# Tuning an antibody Fv against a glutaredoxin domain-containing protein

The surface this antibody covered on its target, a glutaredoxin domain-containing protein, was an acidic helix next to a hydrophobic patch of methionines and aromatic rings. All structures and binding effects described here were computed, and none was measured.

Target sequence: MKKVTIYALSTCLWCKKSKKYFEGKKIPFEAVDYDKQDDARQEEMMEEMRGAGCTGSFPFIKIGGACVQGYDPAEFEKLLGEK

Starting Fv: VH: QVQLVESGGGVVQPGRSLRLSCASSGFTFSSRYMHWVRQPPGKGLEWVAFITYHRKLQYYSDSVKGRFTISRDNSKNTVYLQMNSLRAEDTALYYCARSLRGGGGYNTIDYWGQGTLVTVSS VL: EIVLTQSPSSLSASVQDRVTITCRASQVIYNQLAWFQQKPGKAPKLLIYAIDNLASGVPSRFRGSGSGTDFTLTISSLQPEDFATYYCQQNNPFGGTFGGGTKVDIK

This is the structural model for those sequences.
Amino acid sequence: MKKVTIYALSTCLWCKKSKKYFEGKKIPFEAVDYDKQDDARQEEMMEEMRGAGCTGSFPFIKIGGACVQGYDPAEFEKLLGEK
Amino acid sequence: QVQLVESGGGVVQPGRSLRLSCASSGFTFSSRYMHWVRQPPGKGLEWVAFITYHRKLQYYSDSVKGRFTISRDNSKNTVYLQMNSLRAEDTALYYCARSLRGGGGYNTIDYWGQGTLVTVSS
Amino acid sequence: EIVLTQSPSSLSASVQDRVTITCRASQVIYNQLAWFQQKPGKAPKLLIYAIDNLASGVPSRFRGSGSGTDFTLTISSLQPEDFATYYCQQNNPFGGTFGGGTKVDIK
């Protein structure tokens, strides 16, 4: 089973839409609101996101080892369908 | 009474190196992300680099990556920019800047120094 | 990479005019847009952060708005001290980019 992690901003509409996508598909995911974390945790997340190849804006969505930049259901389906 | 004072600018030939310093006072330096932003004469603003404070993570614009190094010394309340392999297009006024305080990781700049001029010419 | 396109590049206005400046992003940005004011020979000054939050000490005639790719700075009643160049900036955890600037001149 591929692990799904969402790094989000608490005020971000597209982050909410991303969470709803995985909820509607009944796919387990972890979601963390970056803007609600202390600075030490934020820097850990920054390092993780850079290491996974994401360099754009929120949300950052990691499916398996692949980073999806933003709300992109077609890319979500592609990565979730891969063996 | 916040102050950011840049120094180390000057006229250098292409290919040479220069080190900029930014001394700070009037705030808790060790709890702020710090930036360098440049402005070529008569042109707009271009972000150059920033450094975090907890892990000292360093990020660079593509135009300077591999040539410039940002660093900080929290005991001296100072941020540095080491500029190697300088090119004519690096000619600009270089601002030191600090991040806005608060969670969210927005990296918004809330205070700027006066700048130090770097001129790279033959 | 996110490109910010400001429009207009310059405008002329009179004291007490309503001024609107736009900033368009090349891709959707969420809530990480700031506006800066710069006067000749001076460093930039923060006006608005996170799209619509007024920075400390900034007059309430300045207002930010927008979402997605389209963002606006509005000055509701232009004052003599507001003649300057205005820049938008998108922020993300890895740095940011600035718009090209909008010069607001006295008519």
């Amino acid at each position: 089973m591929k692990k799904v992690t969402i790094y989000a901003l608490s005020t971000c509409l597209w982050c909410k839409k991303s969470k709803k996508y995985f909820e509607g598909k009944k796919i387990p995911f972890e979601a963390v609101d970056y803007d609600k974390q202390d600075d030490a945790r934020q820097e850990e997340m920054m390092e993780e996101m850079r290491g996974a190849g994401c360099t754009g804006s929120f949300p950052f969505i990691k499916i398996g080892g692949a980073c999806v930049q933003g709300y992109d259901p077609a890319e979500f389906e592609k990565l979730l369908g891969e063996k | 009474q916040v102050q950011l004072v840049e120094s180390g600018g000057g006229v250098v030939q292409p290919g040479r190196s220069l080190r900029l310093s930014c001394a700070s006072s009037g705030f808790t330096f060790s709890s702020r992300y710090m930036h360098w932003v440049r402005q070529p004469p008569g042109k707009g603003l271009e972000w150059v680099a920033f450094i975090t404070y907890h892990r000292k993570l360093q990020y660079y614009s593509d135009s300077v990556k591999g040539r410039f190094t940002i660093s900080r010394d929290n005991s001296k309340n100072t941020v540095y920019l080491q500029m190697n392999s300088l090119r004519a297009e690096d000619t600009a006024l270089y601002y030191c800047a600090r991040s806005l305080r608060g969670g969210g990781g927005y990296n918004t700049i809330d205070y700027w120094g006066q700048g130090t001029l770097v001129t790279v010419s033959s | 990479e996110i490109v910010l396109t400001q429009s207009p590049s310059s405008l002329s206005a009179s004291v007490q005019d309503r001024v609107t400046i736009t900033c368009r992003a090349s891709q959707v940005i969420y809530n990480q847009l700031a506006w800066f004011q710069q006067k000749p020979g001076k460093a930039p000054k923060l006006l608005i952060y996170a799209i619509d939050n007024l920075a400390s000490g900034v007059p309430s005639r300045f207002r930010g708005s927008g979402s997605g790719t389209d963002f606006t700075l509005t000055i509701s009643s232009l004052q003599p001290e507001d003649f300057a160049t205005y820049y938008c900036q998108q922020n993300n955890p890895f740095g940011g980019t600035f718009g090209g600037g909008t010069k607001v001149d006295i008519k």

Numbering is sequential along each chain, with no antibody scheme applied. Initially, heavy-chain CDR-H2 lay along the target helix from Asp39 to Arg50, while light-chain CDR-L3 reached target Tyr34, Met46, Met49 and Phe58.

## 1. Heavy-chain Leu57 to Glu, light-chain Val28 to Leu

Predicted affinity after these changes stood far below that of the starting design, which remained the running best. Heavy-chain Leu57 had rested against target Glu43 and Glu47, while light-chain Val28 only grazed target Trp14. The mutant could not be placed reliably. Putting a carboxylate beside those glutamates probably caused repulsion, although neither change was tested alone.

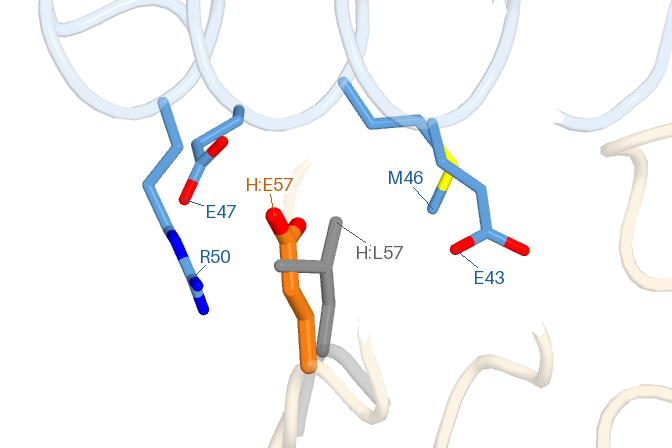
Heavy-chain Leu57 (gray) to Glu (orange), overlaid on the earlier pose, with target Glu43, Met46, Glu47 and Arg50 in blue. Here and below, any dashes link polar atoms that lie close in one sampled model; the discussion ignores those that don't recur across predictions.

## 2. Light-chain Tyr30 to Asn and Pro93 to Leu

The computed verdict on this mutant was an improved binder. Light-chain Tyr30 had touched target Cys12; Asn instead met target Leu9 and Phe58 and hydrogen-bonded to the Phe58 backbone. Light-chain Leu93 kept proline's contacts with target Tyr34, Met46 and Phe58, and added Met49 and Gly56. It also formed a backbone hydrogen bond with Gly56, plausibly because leucine has the amide hydrogen that proline lacks.

Elsewhere, heavy-chain Arg101 gained a salt bridge to target Asp39, and heavy-chain Tyr33 traded its hydrogen bond to target Glu43 for contact with Met46. The credit could not be divided between the changes, and both were carried forward.

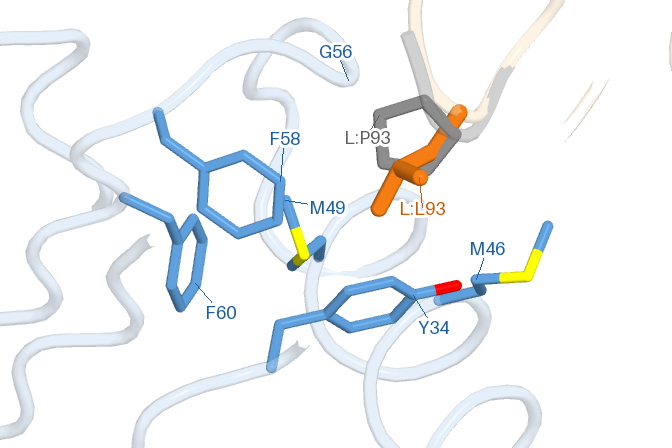
Light-chain Pro93 to Leu, with target Tyr34, Met46, Met49, Gly56 and Phe58.

## 3. Light-chain Phe94 to Asp

This mutant was expected to bind more weakly than the running best, and was dropped. The ring had covered target Met46, Met49, Arg50, Thr55 and Gly56. Asp kept only Thr55, and neighbouring light-chain Leu93 lost target Met49. A short, charged side chain seemed a poor partner for these methionines.

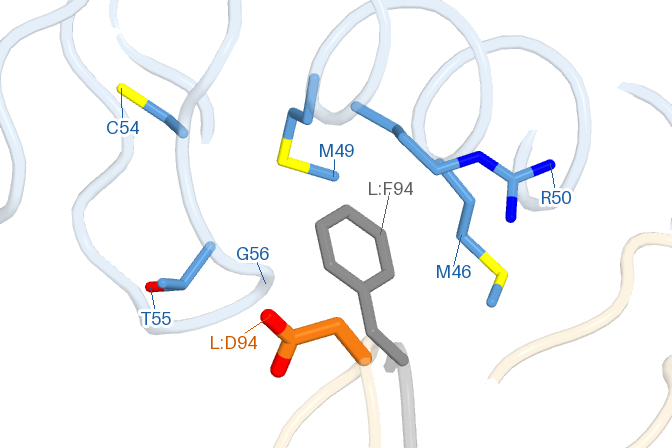
Light-chain Phe94 to Asp, with target Met46, Met49, Arg50, Thr55 and Gly56.

## 4. Heavy-chain Thr52 to Arg, light-chain Asn92 to Gln

The modelled complex bearing this pair was far looser than with the running best, so neither change was kept. Heavy-chain Thr52 had hydrogen-bonded to target Glu43 and sat against Met46, and light-chain Asn92 had touched target Gly56. No dependable pose emerged, and this mutant alone could not show which change was responsible.

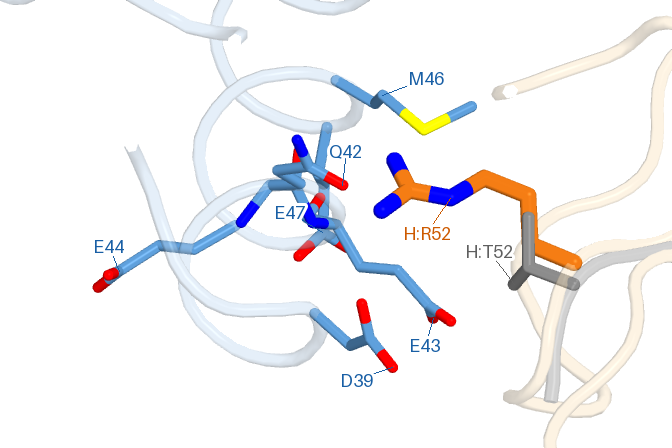
Heavy-chain Thr52 to Arg, overlaid on the earlier pose, with target Asp39, Glu43, Met46 and Glu47.

## 5. Heavy-chain Thr52 to Arg

With this change alone, predicted affinity again fell far below that of the running best. The binding geometry was again uncertain, so arginine was enough to do the damage. A positive charge might look attractive beside an acidic helix, but the site between target Glu43 and Met46 probably lacked room for so long a side chain. Threonine stayed.

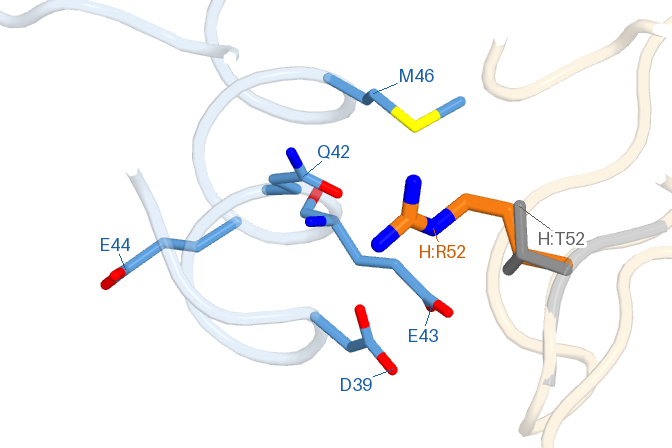
Heavy-chain Thr52 to Arg, overlaid on the earlier pose, with target Gln42, Glu43, Glu44 and Met46.

## 6. Heavy-chain Tyr59 to Glu, light-chain Phe94 to His

The prediction here was a severely impaired binder, and the pair was discarded. Heavy-chain Tyr59 and light-chain Phe94 had both leaned on target Met46 and Arg50, with the phenylalanine also reaching Met49, Thr55 and Gly56. The mutant had no trustworthy pose. Making both positions more polar may have stripped hydrophobic cover from the methionines.

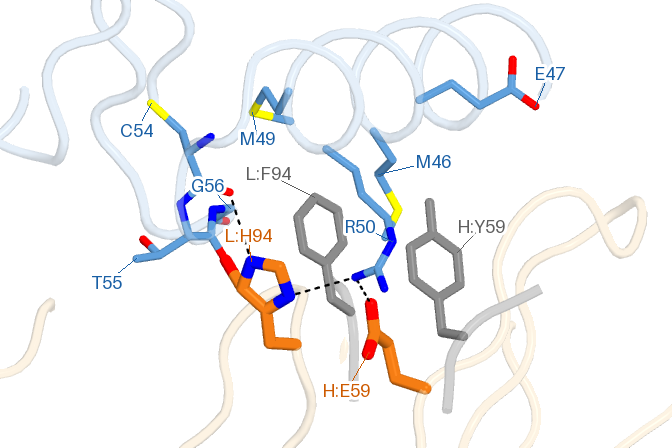
Light-chain Phe94 to His and heavy-chain Tyr59 to Glu, with target Met46, Glu47, Met49 and Arg50.

## 7. Heavy-chain Tyr33 to Asn

Compared with the running best, this mutant was expected to bind far more weakly. The tyrosine had lain against target Glu43 and Met46, and without it the antibody could not be positioned with confidence. Asparagine was presumably too small to replace the ring's packing, and tyrosine was retained.

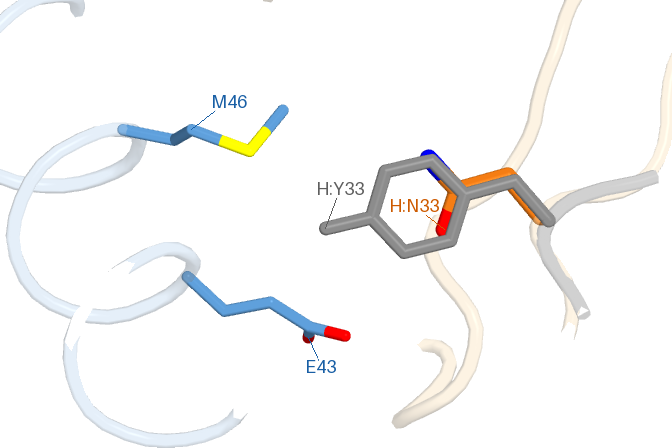
Heavy-chain Tyr33 to Asn, overlaid on the earlier pose, with target Glu43 and Met46.

## 8. Heavy-chain His54 to Gln

The resulting complex was predicted to be about as tight as with the running best. Both residues touched target Asp39, Ala40 and Glu43, and both hydrogen-bonded to Glu43 through their backbone. The imidazole apparently offered nothing that glutamine could not match. With no gain, histidine stayed.

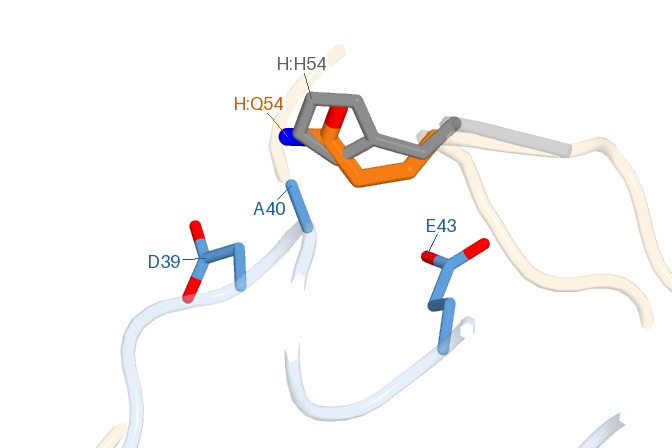
Heavy-chain His54 to Gln, with target Asp39, Ala40 and Glu43.

## 9. Light-chain Asn92 to Thr

Computed affinity after this change rose above that of the running best, and threonine was carried forward. Old and new residues both touched target Gly56, so the contacts did not explain the gain. Beta-branching might have steadied CDR-L3, but that was only a guess.

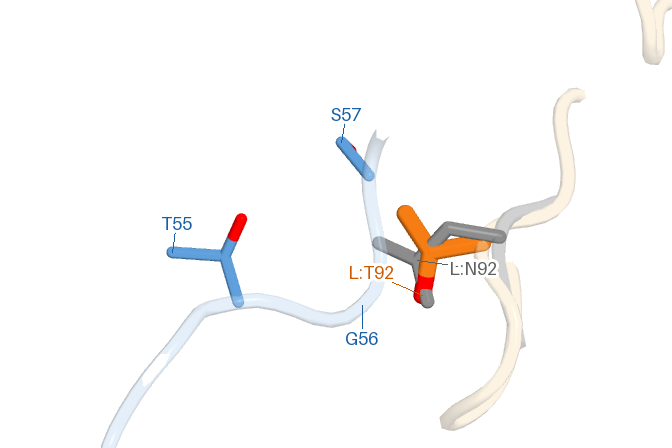
Light-chain Asn92 to Thr, with target Thr55, Gly56 and Ser57.

## 10. Heavy-chain Tyr106 to Asn

The verdict was a much poorer predicted binder, and the change was rejected. This CDR-H3 tyrosine had packed against target Leu9 and Phe58, whereas asparagine made no lasting contact with the target. Reaching that hydrophobic pair probably took a large side chain.

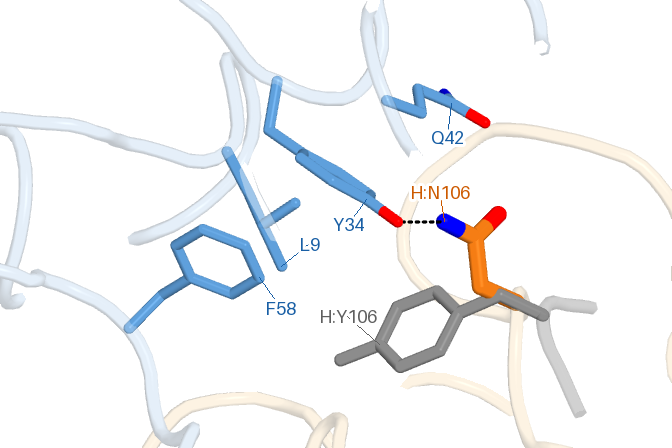
Heavy-chain Tyr106 to Asn, with target Leu9, Tyr34, Gln42 and Phe58.

## 11. Light-chain Thr92 to Ser and Phe94 to Met

Weaker binding was expected from this mutant than from the running best, which stayed in place. Light-chain Ser92 still met target Gly56. Light-chain Met94 kept target Thr55 and Gly56 but lost the ring's contacts with Met49 and Arg50. That suggested shape mattered as well as hydrophobicity, although the serine could also have contributed.

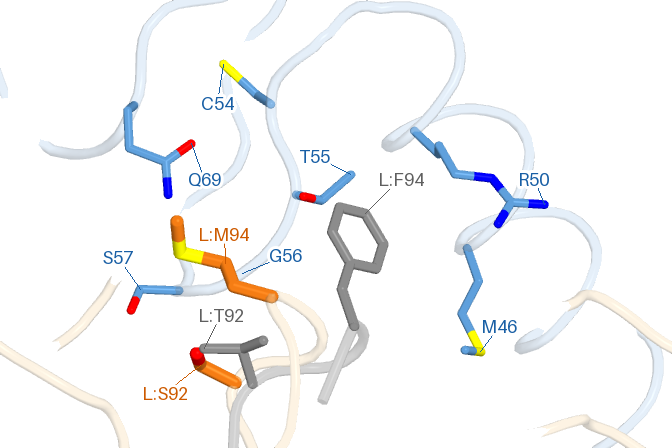
Light-chain Phe94 to Met and Thr92 to Ser, with target Met46, Arg50, Thr55 and Gly56.

## 12. Light-chain Leu93 to Phe

The complex with this change was modelled as far looser than with the running best, so leucine remained. Phenylalanine still touched target Met46, Met49, Gly56 and Phe58, but lost Tyr34 and the backbone hydrogen bond to Gly56. The ring was probably too bulky to let the loop seat properly. A new contact between light-chain Val28 and target Trp14 did not compensate.

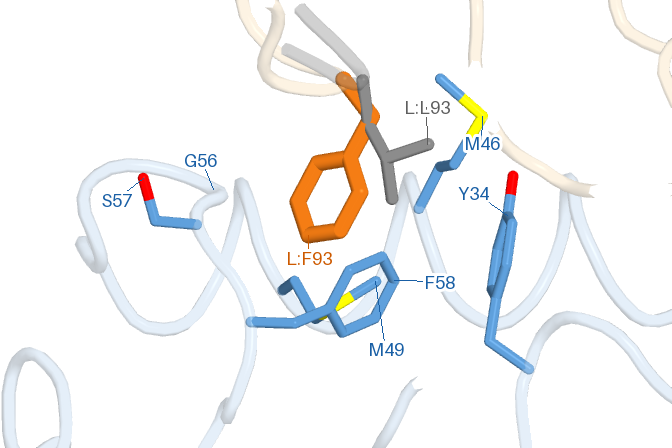
Light-chain Leu93 to Phe, with target Tyr34, Met46, Met49, Gly56 and Phe58.

## 13. Heavy-chain Tyr53 to Thr

Predicted affinity with threonine stood below that of the running best, and it was not kept. Tyrosine had both packed against and hydrogen-bonded to target Asp39. Threonine lost these interactions, kept the backbone bond to target Glu43 and added a side-chain bond there. More bonding to an already well-served glutamate seemed worth less than reaching Asp39.

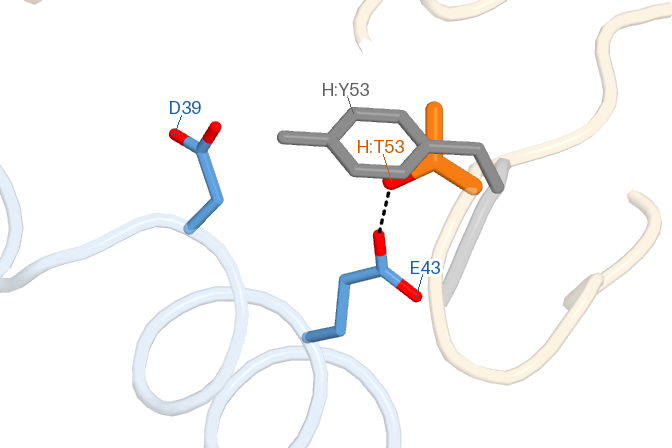
Heavy-chain Tyr53 to Thr, with target Asp39 and Glu43.

## 14. Light-chain Asn30 to Ile and Leu93 to Asn

This mutant was computed to be a greatly impaired binder and was set aside. Light-chain Ile30 touched target Cys12, giving up Leu9, Phe58 and the bond to the Phe58 backbone. Light-chain Asn93 kept its backbone bond to target Gly56 but no longer packed against Met49 or Gly56, and light-chain Thr92 also lost that glycine. Either the missing hydrogen bond or the polar group in the hydrophobic patch could have been to blame.

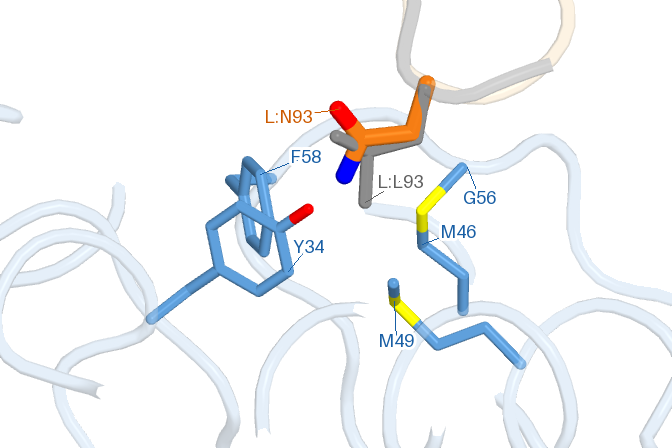
Light-chain Leu93 to Asn, with target Tyr34, Met46, Met49, Gly56 and Phe58.

## 15. Light-chain Leu93 to Val

The valine mutant was expected to bind about as tightly as the running best, which kept its leucine. Valine preserved all of leucine's contacts, including the backbone bond to target Gly56. Heavy-chain Tyr33 regained its hydrogen bond to target Glu43, while heavy-chain Thr52 lost target Met46. A somewhat smaller aliphatic side chain apparently fitted equally well.

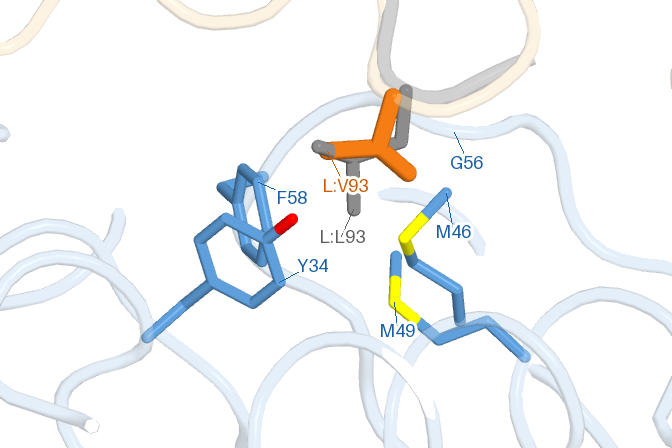
Light-chain Leu93 to Val, with target Tyr34, Met46, Met49, Gly56 and Phe58.

## What this target wanted

The overall best was mutant 9, carrying light-chain Tyr30 to Asn, Asn92 to Thr and Pro93 to Leu. It was predicted to bind far better than the start, with a confidently modelled interface.

Final Fv: VH: QVQLVESGGGVVQPGRSLRLSCASSGFTFSSRYMHWVRQPPGKGLEWVAFITYHRKLQYYSDSVKGRFTISRDNSKNTVYLQMNSLRAEDTALYYCARSLRGGGGYNTIDYWGQGTLVTVSS VL: EIVLTQSPSSLSASVQDRVTITCRASQVINNQLAWFQQKPGKAPKLLIYAIDNLASGVPSRFRGSGSGTDFTLTISSLQPEDFATYYCQQNTLFGGTFGGGTKVDIK

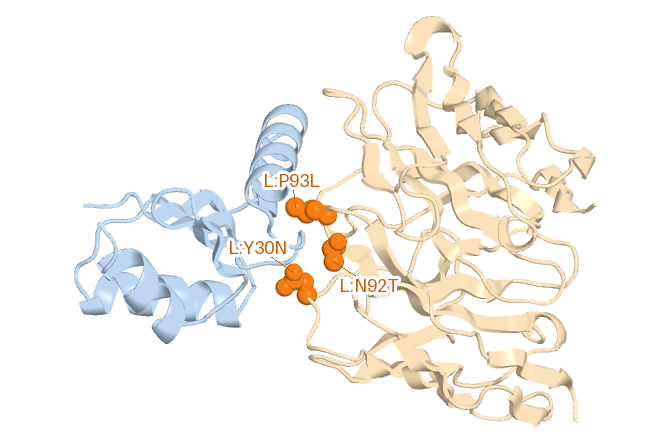
The final complex, with the target pale blue, the binder pale orange and the changed side chains as orange spheres.

Along the acidic helix, the predictions favored small, hydrogen-bonding heavy-chain Thr52 at target Glu43, with heavy-chain Tyr33 over target Glu43 and Met46 and heavy-chain Tyr53 reaching target Asp39. Heavy-chain position 54 accepted either His or Gln.

On the hydrophobic patch, they favored aromatic rings at heavy-chain 106 and light-chain 94, and Leu or Val at light-chain 93, backbone-bonded to target Gly56. Thr was preferred to Asn at light-chain 92. Support for light-chain Asn30 and heavy-chain Leu57 and Tyr59 came only from paired changes.

The predictions argued against extra bulk at heavy-chain 52 or light-chain 93, against swapping those contacting rings for short polar residues and, less certainly, against adding negative charge beside the target's glutamates.